Engineer: Which surface does the nanobody cover on this target, the DUF503 domain-containing protein from Actinomycetota?

Analyst: Mostly a face of beta strands rich in alanine and valine, along with nearby loops and the edge of a helix. All structures and binding effects here are computed estimates, untested by experiment.

Engineer: This is the target: MRHRPLRLPGSQGRGRDRDLRRARDPTDVGHLHVALRLPACHSLKEKRALIKPILDGARRRYQVAAAEVGYQDKWQRAELGFAAVAGSARHVTDVLQSVERFVWSFPEVEVLETSSGFVDA

And this is the starting nanobody: QVQLVESGGGLVQAGGSLRLSCAASGATRPFDIMTWFRQAPGKEREFVAAVITDIGITTYLPSVKGRFTISRDNAKNTVYLQMSSLKPEDTAVYYCGGIRLESSSGGRPERYWGQGTQVTVSS

A model of the two together, with the target as the first chain:
Amino acid sequence: MRHRPLRLPGSQGRGRDRDLRRARDPTDVGHLHVALRLPACHSLKEKRALIKPILDGARRRYQVAAAEVGYQDKWQRAELGFAAVAGSARHVTDVLQSVERFVWSFPEVEVLETSSGFVDA
Amino acid sequence: QVQLVESGGGLVQAGGSLRLSCAASGATRPFDIMTWFRQAPGKEREFVAAVITDIGITTYLPSVKGRFTISRDNAKNTVYLQMSSLKPEDTAVYYCGGIRLESSSGGRPERYWGQGTQVTVSS
């Protein structure tokens, strides 16, 4: 984790934290967590078949890591995790917003909750 | 216990090449993202390259794109950074990193770091 103090006026040639953008820029890795309900699912095998296109689609369309991260033993619940890495926080945010919209496009699942943030270095 | 161990750093002349390696040990599952970062003295840690391990998609810091290549060997659970056309500004400690989406912390990703390997590029 990088913690940033400040500033320095007029000081040169030293490893000071004068670069406010560097000190205040978010991390280069973001995550999105999505909680799902699968109301018509009747087996773990069926659940896998329902979430696989979501995970695979997110990976290929938006170039993110994706995994089921919770409720692996429940038929009608799933938690999906996604992570994006880019050279800027804006790109990470844009990608994860697109992934969130993509998940909402699947009629077989009900999105219960989403949360996102950056993974500190 | 999961460990990341970098190797392959050293002193090299400008224009030269080095290949860094990072071996993951103690991990029973691969990382979802493997990364290289670097930190020069007095500077913040800087992203260099990443690979999304299951689909092989790579991303690079613009200043190294075309000169550095990240790759991996799934059989050895190892990631590499091939560096060529090295410049003095590439001088830094290079850190291997890993991100695992499945964690014991309720769905938040876990991030792992190696101890770093020094790369020094003389002009």
């Amino acid at each position: 984790m990088r913690h940033r103090p400040l500033r320095l006026p007029g000081s040169q040639g030293r490893g000071r934290d004068r670069d406010l953008r560097r000190a205040r820029d978010p991390t280069d890795v973001g995550h999105l967590h999505v909680a799902l309900r699968l109301p018509a699912c009747h087996s773990l095998k069926e659940k896998r078949a329902l979430i696989k296109p979501i995970l695979d689609g997110a990976r290929r369309r938006y170039q993110v890591a994706a995994a089921e991260v919770g409720y692996q033993d429940k038929w009608q619940r799933a938690e999906l995790g996604f992570a994006a890495v880019a050279g800027s926080a804006r790109h990470v945010t844009d990608v994860l917003q697109s992934v969130e919209r993509f998940v909402w496009s699947f009629p077989e699942v009900e999105v219960l909750e989403t949360s996102s943030g950056f993974v500190d270095a | 216990q999961v460990q990341l161990v970098e190797s392959g750093g050293g002193l090299v002349q400008a224009g030269g090449s080095l290949r860094l390696s990072c071996a993951a040990s103690g991990a029973t599952r691969p990382f979802d993202i493997m990364t290289w970062f670097r930190q020069a003295p007095g500077k913040e840690r800087e992203f260099v390259a990443a690979v999304i391990t299951d689909i092989g998609i790579t991303t690079y810091l613009p200043s190294v794109k075309g000169r550095f290549t990240i790759s991996r060997d799934n059989a050895k659970n190892t990631v590499y950074l091939q560096m060529s056309s090295l410049k003095p500004e590439d001088t830094a400690v290079y850190y291997c990193g890993g991100i695992r989406l499945e964690s014991s912390s309720g769905g938040r990703p876990e991030r792992y770091w190696g101890q770093g390997t020094q790369v020094t590029v003389s002009s």

Numbering runs sequentially along each chain, without an antibody scheme. Substitutions are always in the binder, and each variant is compared with the template, the best design so far. What do D32→L, I52→V and L101→Y do together?

Analyst: The variant ranks lower. In CDR1, L32 gains contact with target A65 and A83, but in CDR2, V52 keeps only A65, losing Q63 and V64. In CDR3, L101 lay across target A65, A66, A67, G81, F82 and A83. In a shifted pose, the tyrosine meets H33, V69 and G81 instead. It may be too bulky for that patch, though its effect is not isolated.

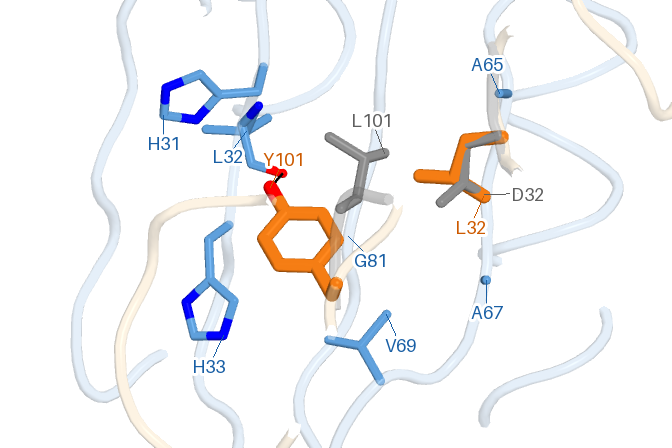
L101→Y and D32→L near target H33, A65, V69 and G81, with the old binder laid onto the new pose, old side chains gray, new ones orange and target residues blue. Each close-up shows one of several predicted models, with close polar atoms joined by dashes; the text goes by what most predictions agree on, which may be fewer bonds.

Engineer: What about I55→L, L101→R and P109→K?

Analyst: The modelled interface deteriorates sharply, leaving no reliable pose. In the template, I55 rests against target R59, and P109 against H31 and V119. Two positive charges on largely nonpolar surfaces could be costly, but the blame cannot be apportioned.

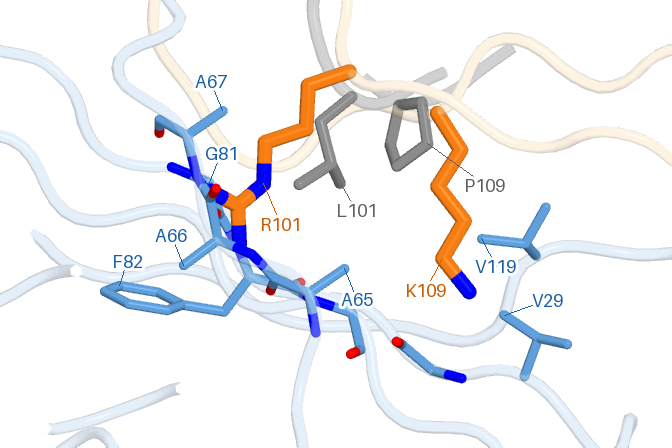
L101→R and P109→K laid onto the earlier pose, near target A65, A83 and V119.

Engineer: And L101→T, E102→P and G107→V, all in CDR3?

Analyst: They are predicted to be highly damaging, and no binding position emerges with confidence. Threonine is shorter than leucine, proline cannot make E102's side-chain hydrogen bond to target Q72, and valine restricts the backbone where glycine skimmed target H33 and V69. Any of these might contribute.

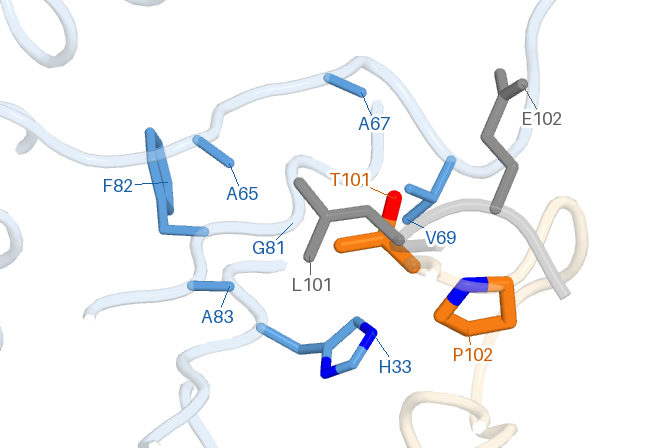
L101→T and E102→P near target A67, V69 and A83.

Engineer: How does I52→T fare alone?

Analyst: It underperforms in silico. Isoleucine spans target Q63, V64 and A65, while threonine reaches only A65. The binder moves, and CDR3 gains hydrogen bonds to target H33, E79 and S115, but framework F37 and F47 leave target D28, and L101 leaves A65. I infer that isoleucine's nonpolar reach helps seat the binder.

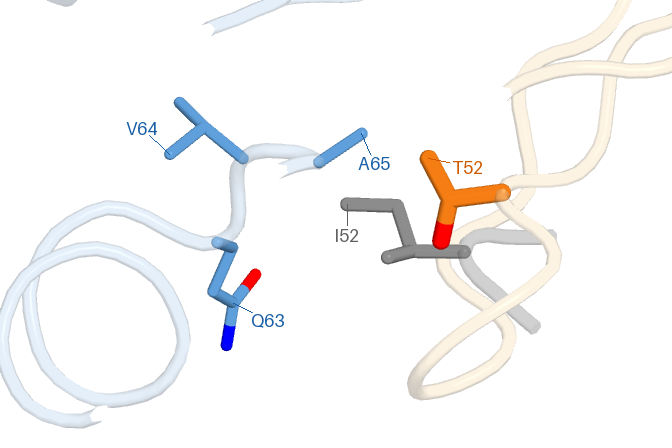
I52→T beside target Q63, V64 and A65.

Engineer: What happens with just L101→N?

Analyst: It ranks far lower, with no dependable pose. Asparagine is close to leucine in size, but its amide needs hydrogen-bond partners that the small side chains of this target patch cannot offer. That suggests the site needs hydrophobic packing.

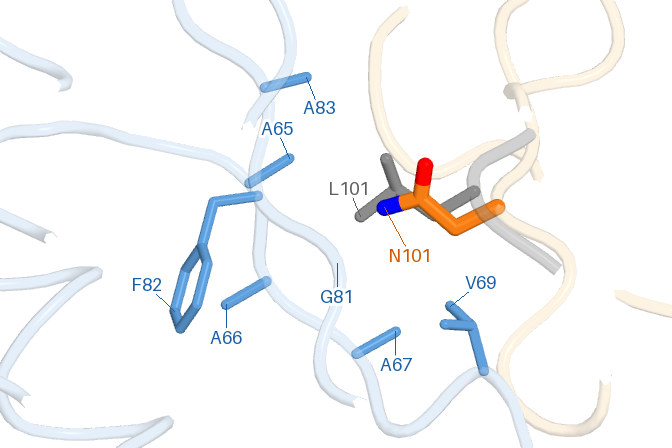
L101→N laid onto the earlier pose, near target A65, A67, G81 and A83.

Engineer: Take S103→T, G107→D and R111→P in CDR3.

Analyst: This set is predicted to be beneficial and becomes the template. D107 lies against target H33, which glycine only grazed. P111 keeps arginine's contact with target V119 but loses the hydrogen bond to its backbone, and position 103 has no consistent partner either way. The pose shifts, taking F37 and F47 off target D28. The closer histidine contact may help, but no substitution can be credited alone.

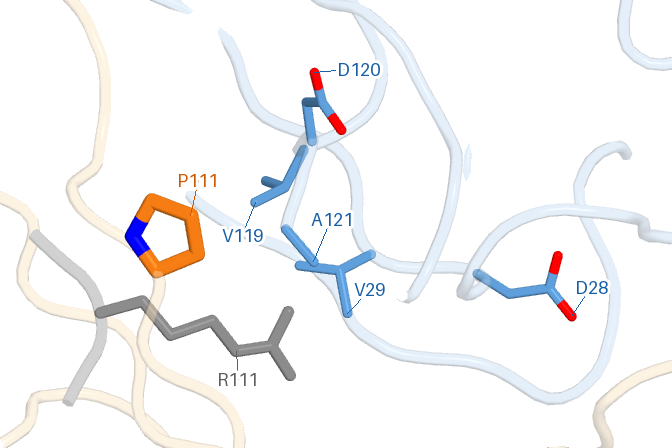
R111→P near target V29, V119 and A121.

Engineer: From there, what do I52→H, I57→K and E102→Y give?

Analyst: The variant underperforms badly in silico and cannot be placed reliably. Both template isoleucines touch target Q63, so their polar replacements may undo CDR2's packing. Tyrosine also removes the glutamate that bonds to target Q72, and these effects cannot be separated here.

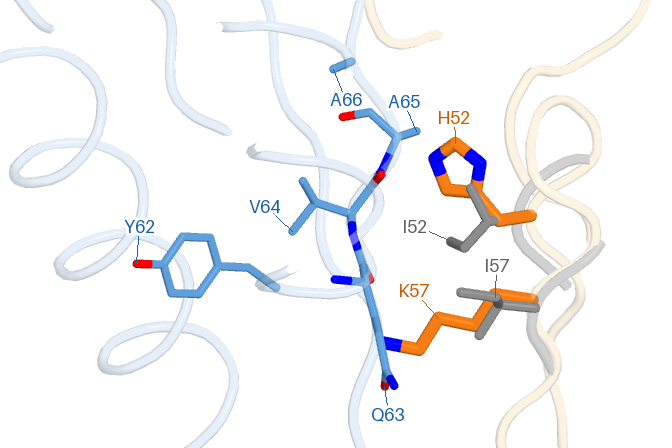
I52→H and I57→K laid onto the earlier pose, near target Q63, V64 and A65.

Engineer: And P111→L?

Analyst: The modelled interface improves, so L111 is carried forward. Both residues sit against target V119, and the pose adjusts. Leucine may fit that nonpolar neighbor better or free the backbone, but the contacts do not settle why.

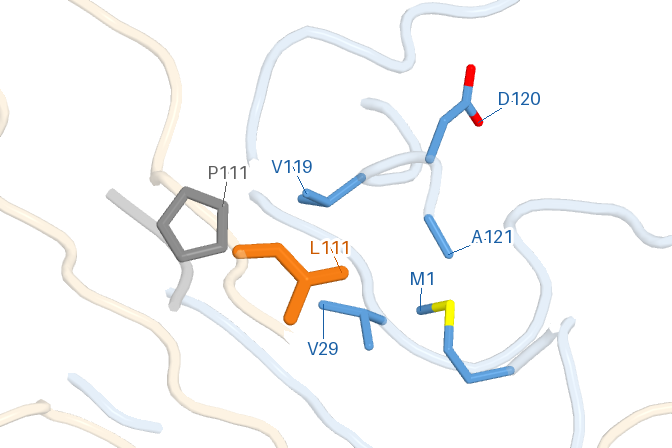
P111→L near target V29, V119 and A121.

Engineer: What does P109→I do?

Analyst: It is predicted to be neutral, and the template stays. Isoleucine covers target H31 and V119 as proline does. As the binder shifts, its R108 engages target H31 and H33, while its A50, I52 and D107 lose target V85, A65 and H33, respectively. The gains and losses may cancel.

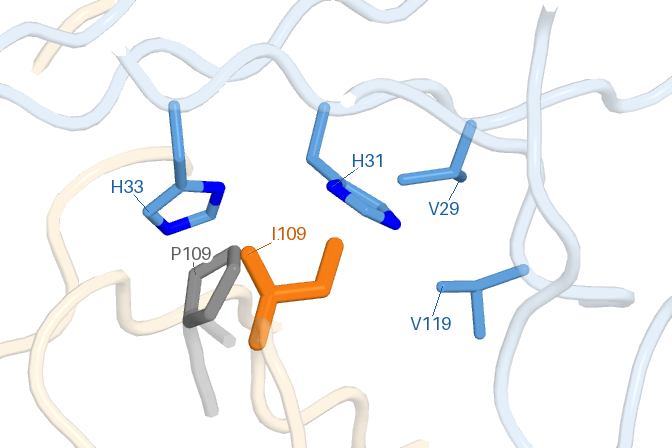
P109→I near target H31 and V119.

Engineer: How about I99→V, E102→Y and R108→K in CDR3?

Analyst: They are predicted to be tolerated, without displacing the template. In a shifted pose, V99 still meets target V29, and K108 rests on target H31, which arginine only brushed. Y102 keeps target V69 but gives up the hydrogen bond to Q72, so that bond appears dispensable in this combination.

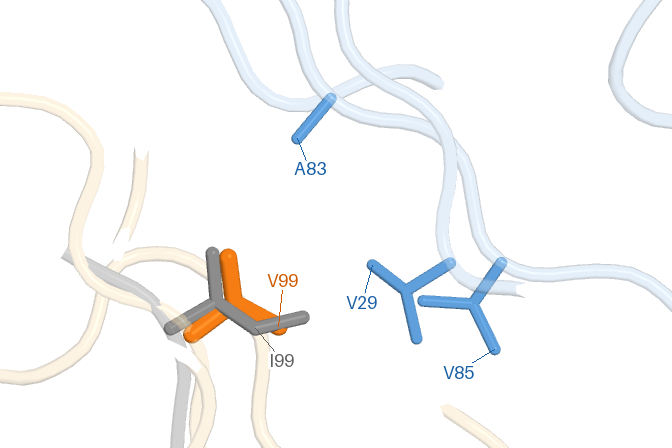
I99→V near target V29, A83 and V85.

Engineer: Suppose I99→V and R108→K come with D54→S.

Analyst: That variant outperforms the template in silico and replaces it. CDR2's salt bridge from D54 to target R59 dwindles to a faint serine contact, V99 only skims target V29 and A83, and K108 has no stable partner. Meanwhile, L111 gains target V29, perhaps using room left by the smaller valine. The contacts explain little of the gain, and serine's own share is unknown.

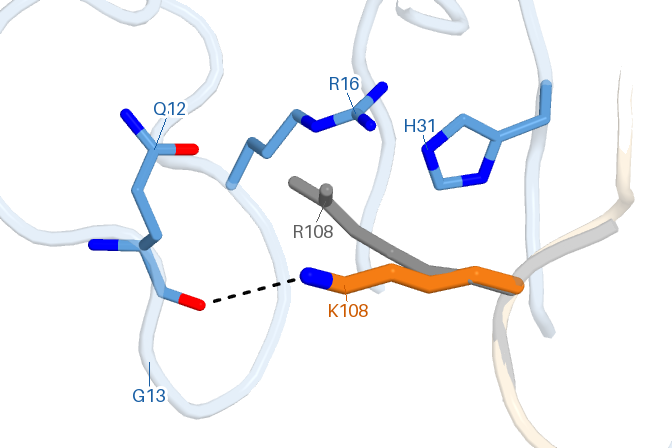
R108→K near target Q12, G13, R16 and H31.

Engineer: What about D107→Q?

Analyst: It ranks about level, so aspartate stays. Glutamine lies against target H33 too, suggesting that this contact needs no negative charge.

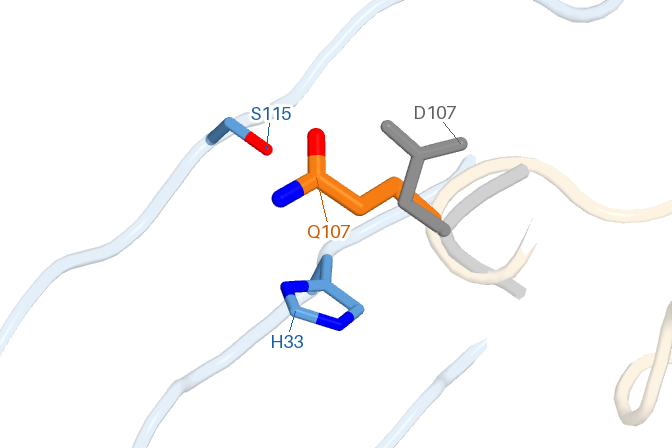
D107→Q near target H33 and S115.

Engineer: And D32→T, I33→V and D107→N?

Analyst: Together they are predicted to be strongly deleterious. T32 moves onto target A65, but binder position 33 in CDR1, which spanned target A65, A83 and V85, keeps only V85. N107 merely grazes target H33 and E79. The pose changes, pulling F37 and F47 off target V85, and F47 off G87. Lost hydrophobic coverage is a plausible cause, though valine is not tested alone.

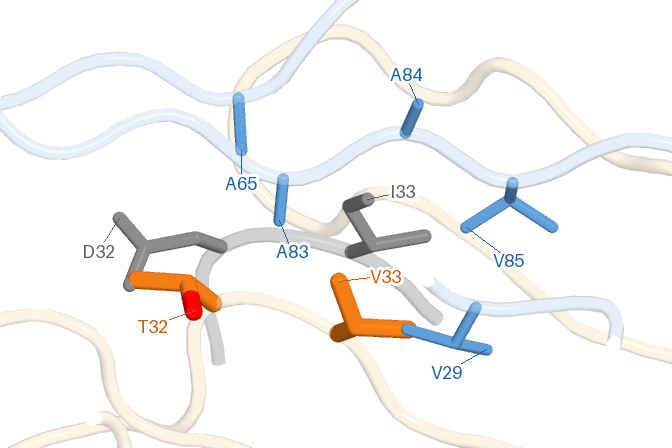
I33→V and D32→T near target A65, A83 and V85.

Engineer: What does D107→E give?

Analyst: The modelled interface is essentially unchanged, and so is the template. Glutamate keeps the contact with target H33, which seems to accept a longer side chain.

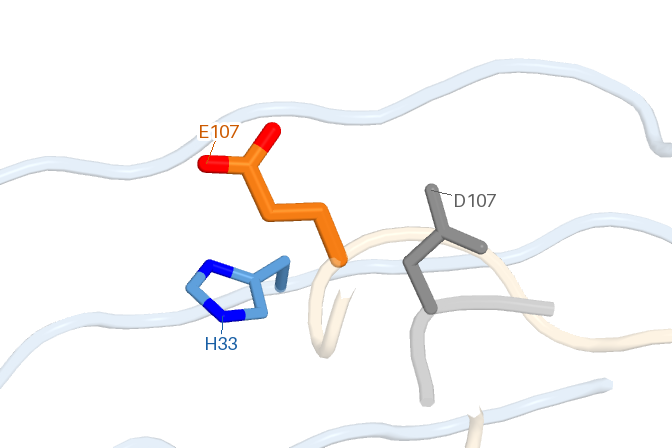
D107→E beside target H33.

Engineer: How do S54→E, L101→T and E102→L fare?

Analyst: They rank far lower. E54 restores a salt bridge to target R59, and binder S105 gains hydrogen bonds to target V69 and E79. But T101 only brushes target A65 and A67, L102 loses Q72 and most of its hold on V69, and I52 leaves A65. The new polar bonds apparently cannot make up for the lost packing.

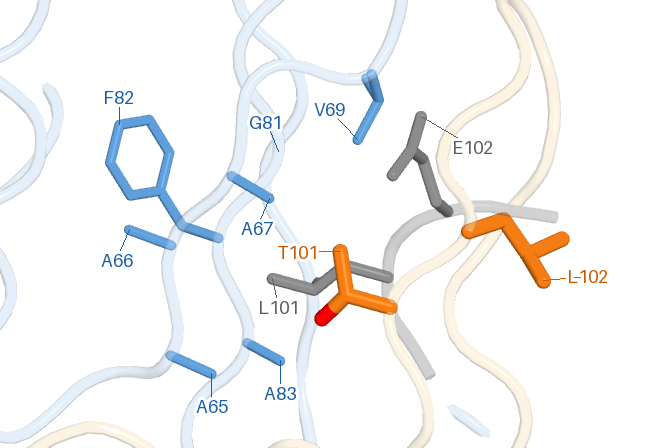
L101→T and E102→L near target A65, A67 and V69.

Engineer: What about G106→P, K108→F and P109→E in CDR3?

Analyst: The modelled interface deteriorates greatly. F108 gains target H33, but E109 abandons H31 and V119, and position 106 trades a light touch on V69 for one on M1. As the pose moves, binder F37 loses target V85, E102 loses its bond to Q72, and L111 loses V29. A charge at 109 or a stiffer loop could be responsible.

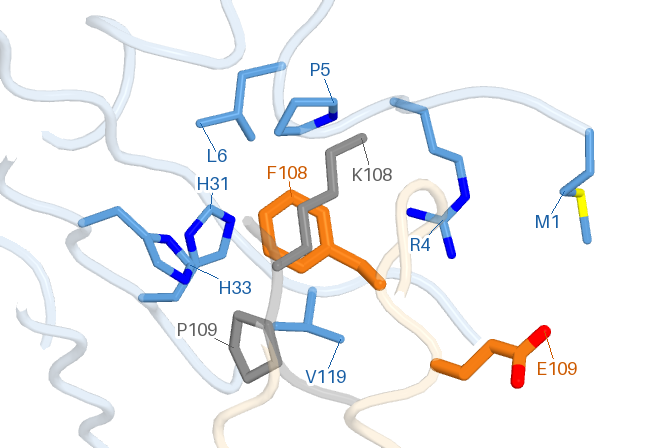
K108→F and P109→E near target H31, H33 and V119.

Engineer: Which design is best overall?

Analyst: The one carrying D54→S, I99→V, S103→T, G107→D, R108→K and R111→L. It ranks far higher than the start, with a confidently predicted interface.

Its sequence is: QVQLVESGGGLVQAGGSLRLSCAASGATRPFDIMTWFRQAPGKEREFVAAVITSIGITTYLPSVKGRFTISRDNAKNTVYLQMSSLKPEDTAVYYCGGVRLETSSGDKPELYWGQGTQVTVSS

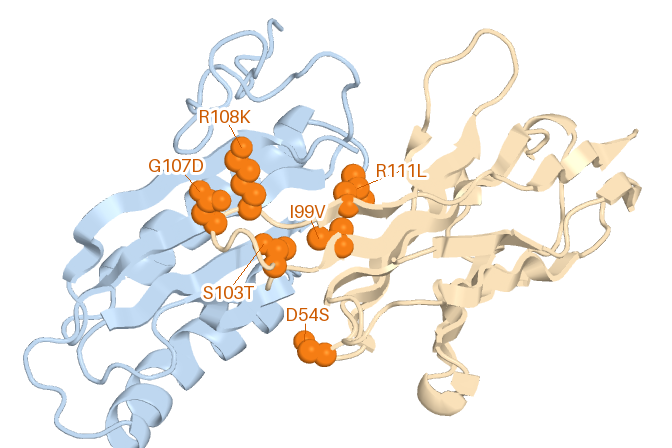
The whole final complex, with the target pale blue, the binder pale orange and side chains that differ from the start as orange spheres.

Engineer: So what does this target want from a binder?

Analyst: The predictions favor hydrophobic coverage of its strands. Keep binder L101 over the patch around target A65, A67 and A83, and I52 along Q63 to A65. Binder I33, F37, F47 and A50 gather around target V85, while I55 and I57 rest on R59 and Q63.

Toward the target's C-terminus, the models favor binder L111 against V29, V119 and A121, with W113 also on A121. Proline or isoleucine suits binder position 109, and aspartate, glutamate or glutamine suits 107, against target H33. Neither the salt bridge to target R59 nor the hydrogen bond to Q72 appears essential.

Avoid smaller or polar replacements at binder positions 52 and 101, where the single substitutions are predicted to be damaging. Be wary too of shortening I33 or putting a charge at 109, though that evidence comes only from combined substitutions.